Nanobody mutations against a DUF7718 domain

The target, a DUF7718 domain-containing protein from a Euryarchaeota archaeon, offers a chemically mixed surface. Arginines and acidic residues lie among tyrosines and aliphatic side chains, mostly on beta strands. A binder has to cover the nonpolar parts without burying charges that have no partner.

Target sequence: MEEAERQTVWLRKTERVDSLRIIRDGRVRFYSYTYRVKDRGRWKPVVRWDNYDSQPHVDKYDENGGLIEQRPAMAKELKEVVHLATIFRRNLMAMDLAEL

Starting nanobody: QVQLQESGGGLVMTGGSLRLSCAVSGRYRRLDNMAWFRQAPGKEREFVSGMIWFDGSTYSADSVKDRFTISRDKTKNTVYLQMNSLKPEDTAVYYCAAVHVFDFDTRGREDGFSYWGQGTQVTVSS

The two are predicted to dock like this:
């Protein structure tokens, strides 16, 4: 049986990490962790870590939600993503994908 | 870039049926949400029906929920809109829309989508 689990981790009024997981047999099979910032009244994705339909990867998005860049990355847990977002905030956009 | 191509539009009599298709191509990762919108002459573009790709759940405008069904073919990256019991007021250009990262707050709004097809005309005659 697969169950979907959704969670929001608030970093600040204007920054959050949205978590979506599919859990099967007590294990996370698929995950999507999105760092979002609030800009002019709307929440916009900046960086997403996920493993849907492929190996773990990290993606960067422009202000219109378009995909700028995506690359394979190490698998991540939500705590790691929250840590990165807490420390680097908007600078995540400029970071080398190897550090993410 | 993601490209969306609608097909299946045409002329149909009141009470008839049509199935629209939206084929997804281009270089991309998974699209979280795909939807159909429509624009009748002289009106604003309005939401019709959408699907959250992750779990296959669907959501539709009240005016069509009992007549239109959105579905997908996972193997072809294609989304369908089955339109039954068509009425003259369903006459419009139908657009396929998609977005990489889903947000529940904008799931049925134009500003929640990044990619749009060119549209396909559906005309329902009396």
């Amino acid at each position: 049986m697969e169950e979907a689990e959704r969670q929001t981790v608030w970093l600040r009024k204007t920054e959050r990490v949205d978590s979506l997981r599919i859990i099967r047999d007590g294990r996370v099979r698929f995950y999507s962790y999105t760092y979002r910032v609030k800009d002019r009244g709307r929440w916009k994705p900046v960086v997403r870590w996920d493993n849907y339909d492929s190996q773990p990867h990290v993606d960067k998005y422009d202000e219109n939600g378009g995909l700028i860049e995506q690359r394979p990355a190490m698998a991540k847990e939500l705590k790691e993503v929250v840590h990165l977002a807490t420390i680097f905030r908007r600078n995540l956009m400029a970071m080398d994908l190897a550090e993410l | 870039q993601v490209q969306l191509q609608e097909s299946g539009g045409g002329l149909v009599m009141t009470g008839g049926s049509l199935r629209l298709s939206c084929a997804v191509s281009g270089r991309y990762r998974r699209l979280d949400n795909m939807a159909w919108f429509r624009q009748a002459p002289g009106k604003e573009r309005e939401f019709v029906s959408g699907m959250i790709w992750f779990d296959g759940s669907t959501y539709s405008a009240d005016s069509v929920k009992d007549r239109f069904t959105i579905s997908r073919d996972k193997t072809k990256n294609t989304v369908y809109l089955q339109m039954n019991s068509l009425k003259p007021e369903d006459t419009a250009v139908y657009y396929c829309a998609a977005v990489h990262v889903f947000d529940f707050d904008t799931r049925g709004r134009e500003d929640g989508f990044s990619y749009w097809g060119q549209g396909t005309q559906v005309t329902v005659s009396s």

All structures and mutation effects here come from computational prediction, not from measurement. Residues are numbered sequentially along each chain, without an antibody numbering scheme. The starting nanobody, which reaches the target through all three CDR loops, is the first working design.

Mutating Asp111 to Leu in CDR3 is expected to give a weaker binder. The aspartate lies against target Arg42 and forms a salt bridge with it, while the leucine design has no reliable predicted pose. Losing the charge pair is a likely cause.

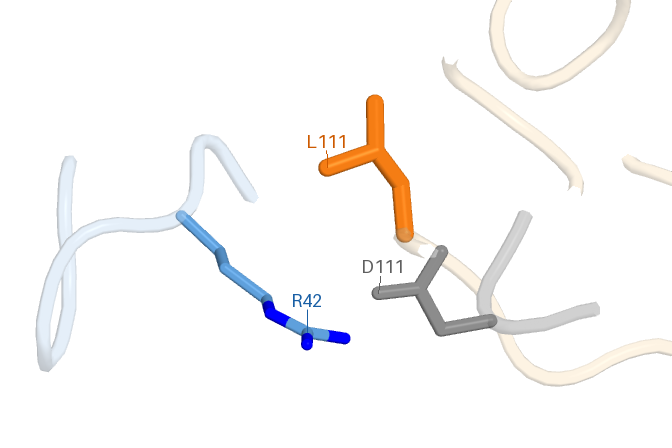
Asp111 to Leu, overlaid on the earlier pose near target Arg42, with the old side chain gray, the new one orange and target residues blue. Only one of the repeated predictions is pictured each time, with dashes for its possible hydrogen bonds; the text follows the consensus of the predictions, so the two can differ.

With Phe104 to Trp, also in CDR3, the prediction is essentially unchanged. Either ring rests on target Arg6, and the larger one finds no new partner.

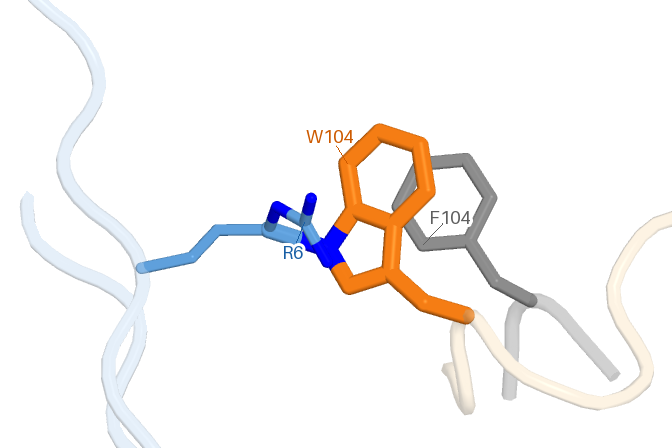
Phe104 to Trp beside target Arg6.

A design combining Arg29 to Tyr and Arg30 to Ser in CDR1 with Ser114 to Thr in CDR3 scores level with the working design. Tyr29 keeps the contact with target Gln70 and adds Asp53. Position 30 gives up packing on target Tyr52 and a salt bridge with Asp53, but hydrogen bonds to Asp59 and, through the backbone, to Arg48. Thr114 retains the hydrogen bond to the target's Asn64 backbone and also meets Gly65. Gains and losses may cancel, and none of these mutations is kept.

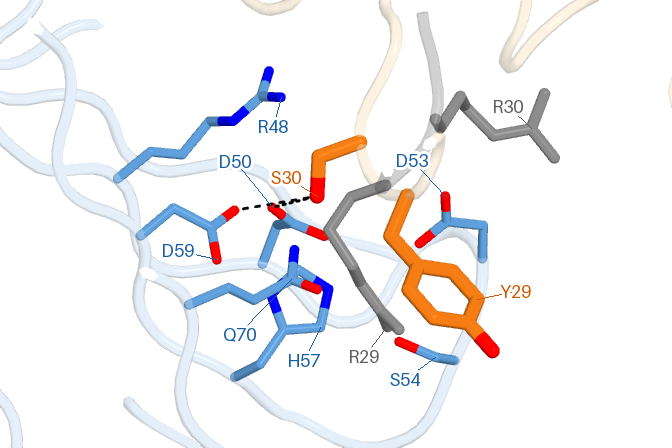
Arg30 to Ser and Arg29 to Tyr, with target residues including Arg48, Asp53, Asp59 and Gln70.

Val101 to Thr in CDR3 makes no real difference to the prediction. Threonine, similar in shape to valine, still sits on target Pro45 and Tyr61, and adds contact with Arg48 and a hydrogen bond to Arg36. The new bond may only repay the cost of taking a hydroxyl out of water. Valine stays.

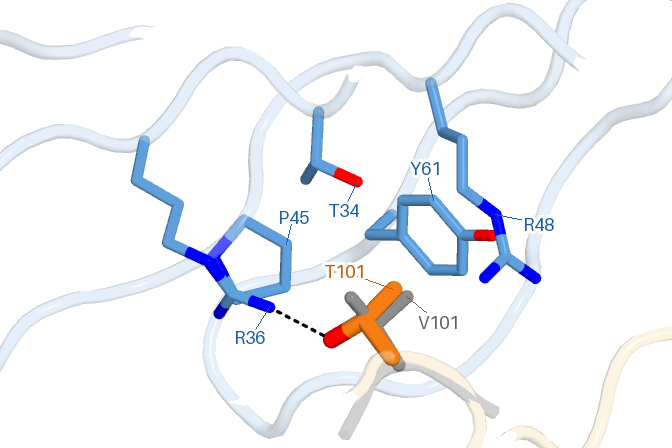
Val101 to Thr among target Thr34, Arg36, Pro45, Arg48 and Tyr61.

Asp111 to Trp comes out far behind in the prediction. The salt bridge to target Arg42 is again impossible, and the complex cannot be placed with confidence. Aromatic rings can stack on arginine, but neither hydrophobic replacement stands in for the small acid here.

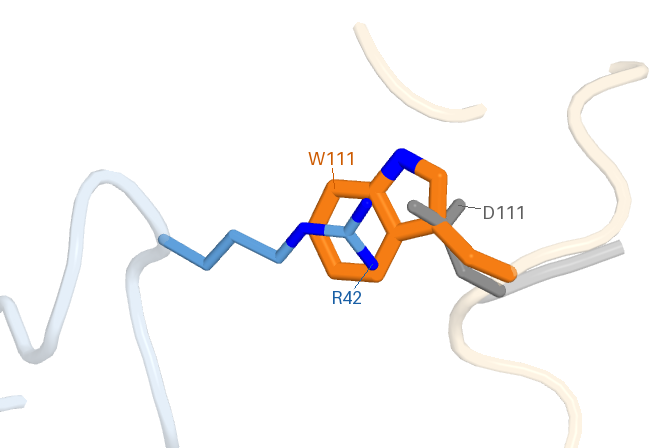
Asp111 to Trp, overlaid on the earlier pose near target Arg42.

For Tyr28 to Trp in CDR1, the predicted effect is positive, and this becomes the working design. Neither ring holds a steady target contact in this comparison, although the binder's Arg30 shifts from target Tyr52 to His57. The loop may settle differently, but the contacts do not explain the gain.

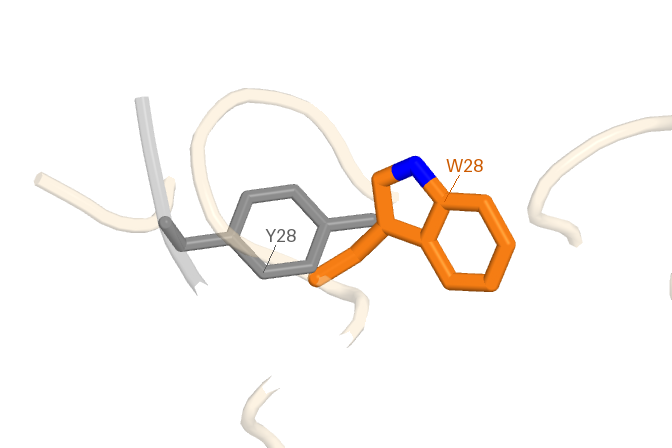
Tyr28 to Trp, with the old binder overlaid on the new pose and no target residue close enough to draw.

Phe54 to Gln in CDR2 scores below the working design. Phenylalanine covers target Leu20, Ile22 and Tyr52, whereas glutamine reaches only Tyr52. A polar amide is probably a poor match for the aliphatic part of this patch.

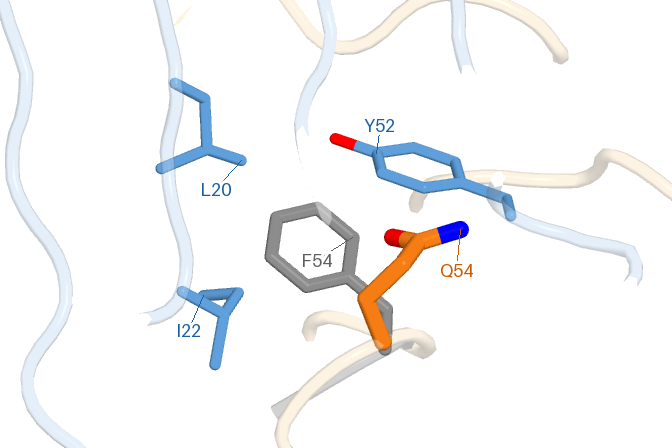
Phe54 to Gln beside target Leu20, Ile22 and Tyr52.

Arg109 to Ser and Ser114 to Asn, made together in CDR3, come out ahead in the prediction, and both are carried forward. Asn114 preserves the hydrogen bond to the target's Asn64 backbone and adds packing on Gly65, much as threonine does in the earlier neutral design. Position 109 has no steady contact before or after, though in the starting model its arginine lies near target Arg42. Relief of that repulsion could contribute, but the two mutations cannot be separated.

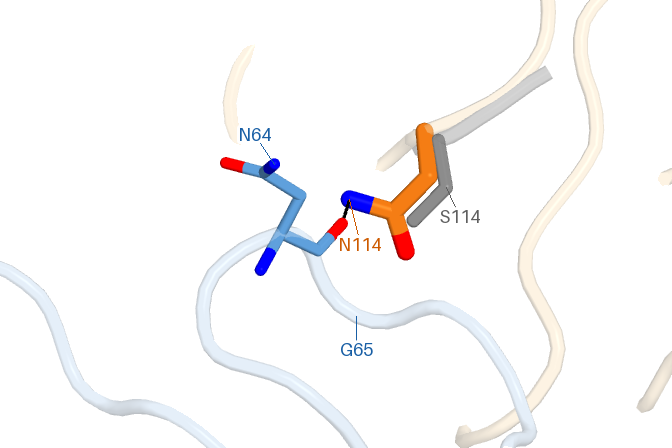
Ser114 to Asn beside target Asn64 and Gly65.

The combination of Phe54 to Ile, Val101 to Phe and Asn114 to Thr has a strongly negative predicted effect. No dependable pose remains to compare. In the working design, Val101 fits among target Thr34, Pro45, Arg48 and Tyr61, where a phenyl ring may be too large. However, the design also removes the ring over target Leu20 and Ile22 and changes the contact at Asn64, so the cause is uncertain.

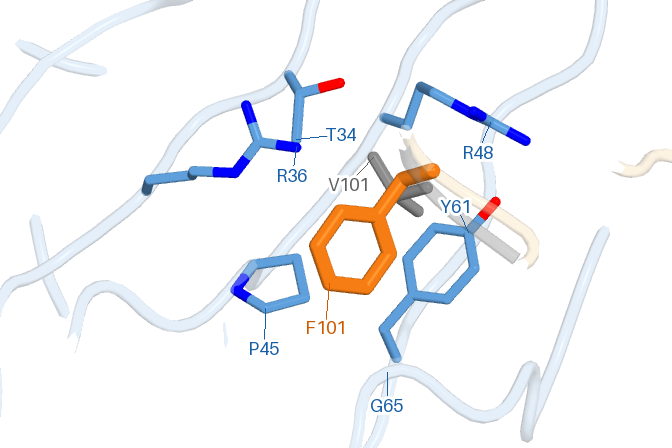
Val101 to Phe, with target residues including Thr34, Pro45, Arg48 and Tyr61.

Phe104 to Leu is expected to be a weaker binder. Leucine still touches target Arg6, so the difference may lie in the kind of contact: an aromatic face can attract a guanidinium group in a way that an aliphatic side chain cannot.

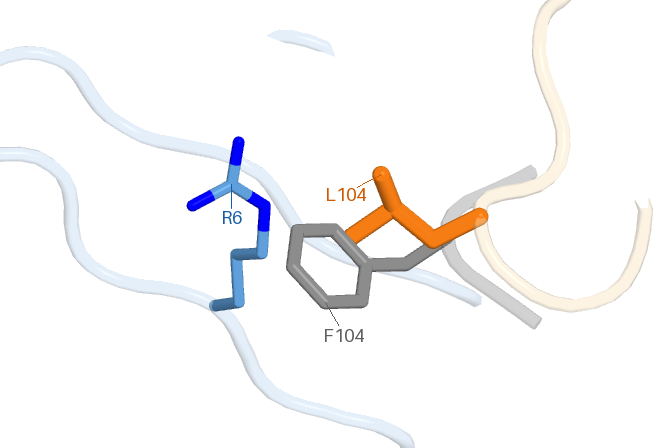
Phe104 to Leu beside target Arg6.

Pairing Trp28 to Glu with Tyr115 to His in CDR3 puts the design behind in the prediction. In the current working model Trp28 rests on target Leu67, while glutamate only grazes Gln70. Position 115 loses its light contact with target Gly66 and Leu67. The binder's Arg29 picks up a salt bridge to target Asp50 as Arg30 loses one to Asp59. Reduced cover of Leu67 is a plausible cause, and either mutation could be responsible.

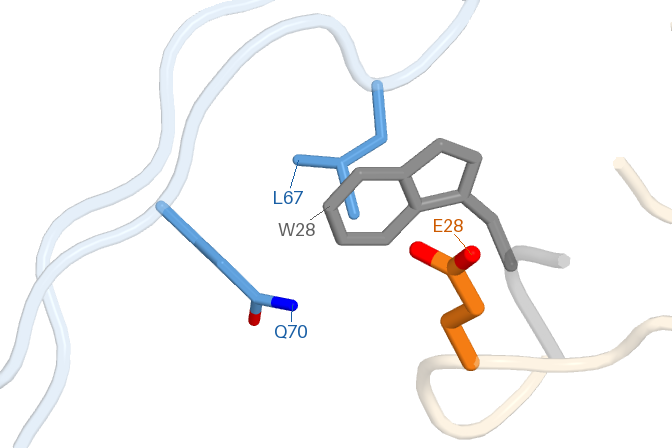
Trp28 to Glu near target Leu67 and Gln70.

His100 to Trp in CDR3 scores far below the working design. The backbone hydrogen bond to target Arg48 survives, but the packing on Tyr61, Gly66 and Leu67 disappears, as does the salt bridge from binder Arg30 to target Asp59. The indole appears too bulky for the space that histidine fills.

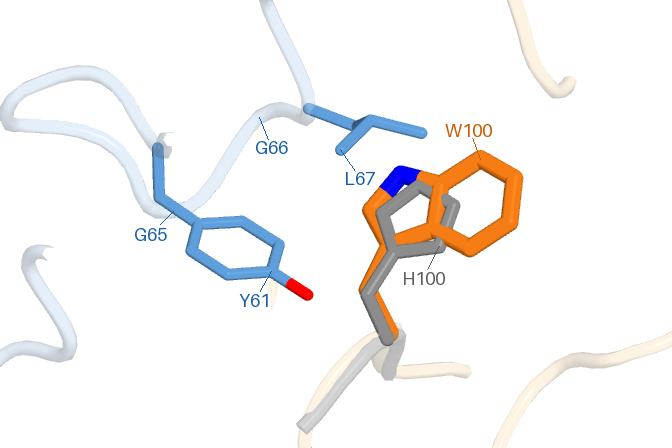
His100 to Trp beside target Tyr61, Gly65, Gly66 and Leu67.

The predicted effect of Asp103 to Ser in CDR3 is negative. Aspartate forms salt bridges with target Arg16 and Arg36, which serine only brushes. That attraction seems to outweigh any repulsion from the target's nearby Asp18.

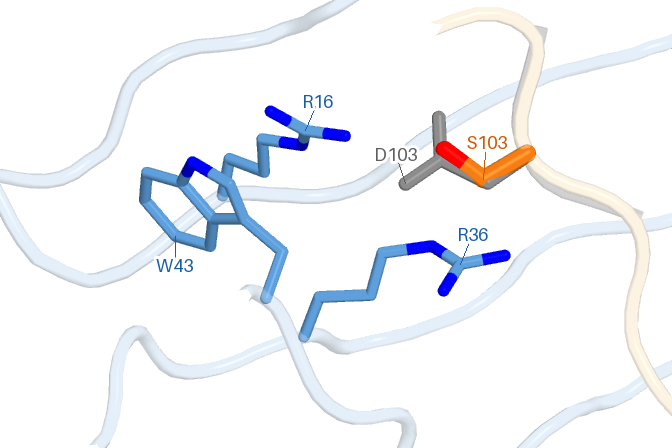
Asp103 to Ser near target Arg16, Arg36 and Trp43.

Arg29 to Ile is expected to be a stronger binder and becomes the working design. Neither side chain has a steady target contact here, but the neighbors move. The binder's Trp28 gains packing on target Ile68 and Glu69. Its Arg30 returns to target Tyr52, leaving both the salt bridge with Asp53 and the like charge of Arg48. The benefit probably comes from a repositioned CDR1.

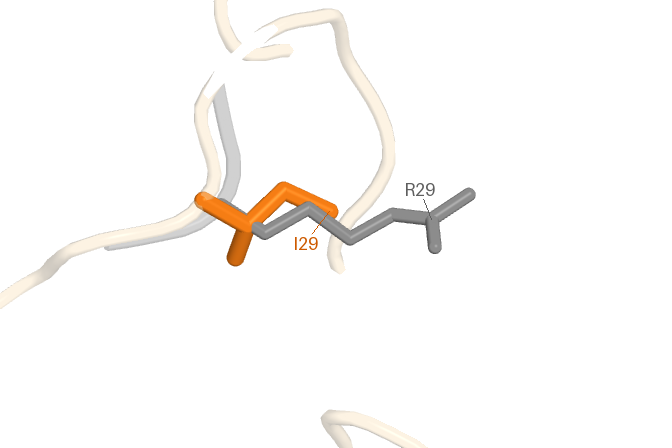
Arg29 to Ile, with no target residue close enough to draw.

A design with Phe102 to Ser, Asp103 to Gly and Tyr115 to Thr falls far behind in the prediction. Its pose is too uncertain to interpret. In the working design, position 102 makes a backbone hydrogen bond to target Arg36, Asp103 pairs with Arg16 and Arg36, and Tyr115 skims the Gly65 to Leu67 loop. Losing the acid is unfavorable on its own, as the serine at 103 shows, and the other mutations or glycine's flexibility may add to the cost.

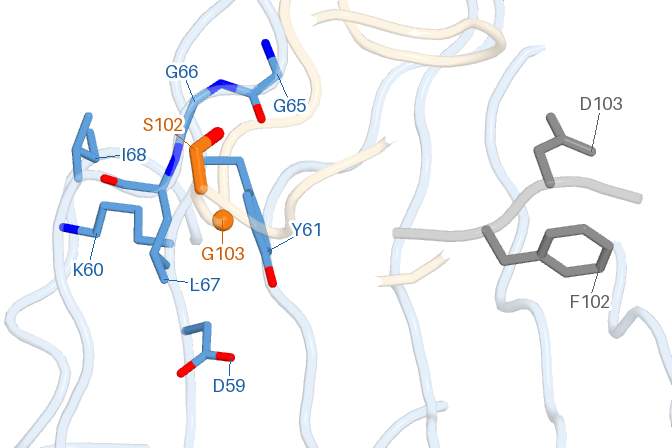
Asp103 to Gly and Phe102 to Ser, overlaid on the earlier pose, with target residues including Asp59, Tyr61 and Leu67.

Phe104 to Trp, repeated in the current background, scores below the working design. The ring still lies on target Arg6. Elsewhere, binder Phe54 loses contact with target Phe30, and binder Arg30 trades target Gln70 for Asp53 and a hydrogen bond to His57. The contrast with the earlier neutral result suggests that the effect depends on the surrounding sequence.

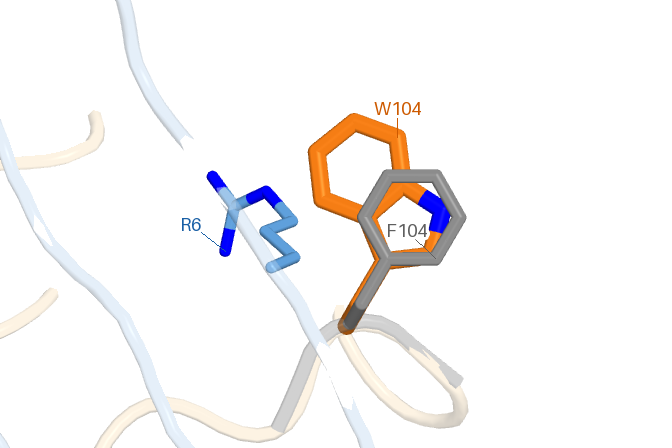
Phe104 to Trp in the updated background, beside target Arg6.

Arg30 to Lys, Phe102 to Val and Phe104 to Trp together come out ahead in the prediction, and all three are kept. Lysine preserves the salt bridges to target Asp50 and Asp59 and the packing on Tyr52, while exchanging His57 and Gln70 for Leu67. Val102 keeps the backbone hydrogen bond to target Arg36, and Trp104 stays on Arg6. Binder Asp103 loses its salt bridge to target Arg36 and moves near Asp18. Since Trp104 alone is unfavorable in this background, the gain probably involves Lys30, Val102 or their interplay with it.

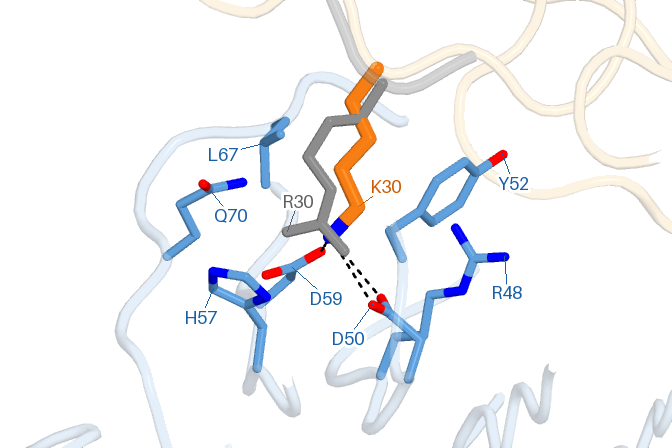
Arg30 to Lys, with target residues including Asp50, Tyr52, Asp59 and Leu67.

This is the best design overall, with a confidently modelled interface, and it is expected to be a much stronger binder than the start. It carries Tyr28 to Trp, Arg29 to Ile, Arg30 to Lys, Phe102 to Val, Phe104 to Trp, Arg109 to Ser and Ser114 to Asn.

Final nanobody: QVQLQESGGGLVMTGGSLRLSCAVSGRWIKLDNMAWFRQAPGKEREFVSGMIWFDGSTYSADSVKDRFTISRDKTKNTVYLQMNSLKPEDTAVYYCAAVHVVDWDTRGSEDGFNYWGQGTQVTVSS

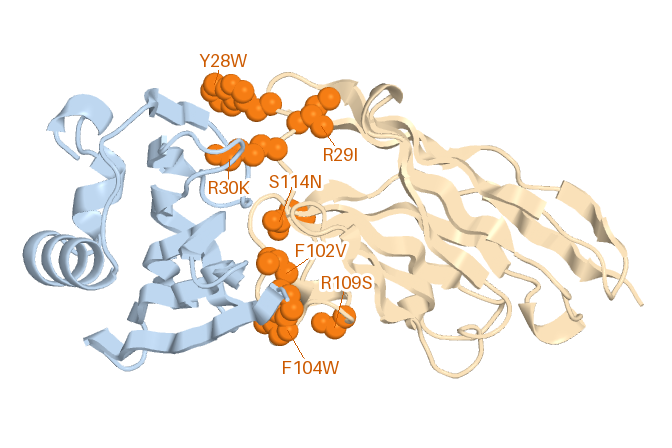
The final complex, with the target pale blue, the binder pale orange and side chains that differ from the start as orange spheres.

The predictions favor a binder that answers the target's arginines with acids: Asp103 near Arg16 and Arg36, and Asp111 near Arg42, although the latter shows only a backbone hydrogen bond in the final model. Binder Asp32 also pairs with target Arg48 but is untested, and a positive residue at 30 meets target Asp50 and Asp59. At the center, the models favor histidine at binder position 100 and a compact, branched side chain at 101, both against target Tyr61, with backbone hydrogen bonds from 100 to 102 reaching Arg48 and Arg36.

Around that center, they favor aromatic rings: binder Phe54 on target Leu20 and Ile22, Phe or Trp at 104 on Arg6, and Trp28 along Leu67 to Gln70, with isoleucine beside it at 29. The changes to avoid, on these predictions, are removing the acid at 103 or 111, putting tryptophan at 100, and replacing the ring at 54 with a polar side chain or the one at 104 with an aliphatic one.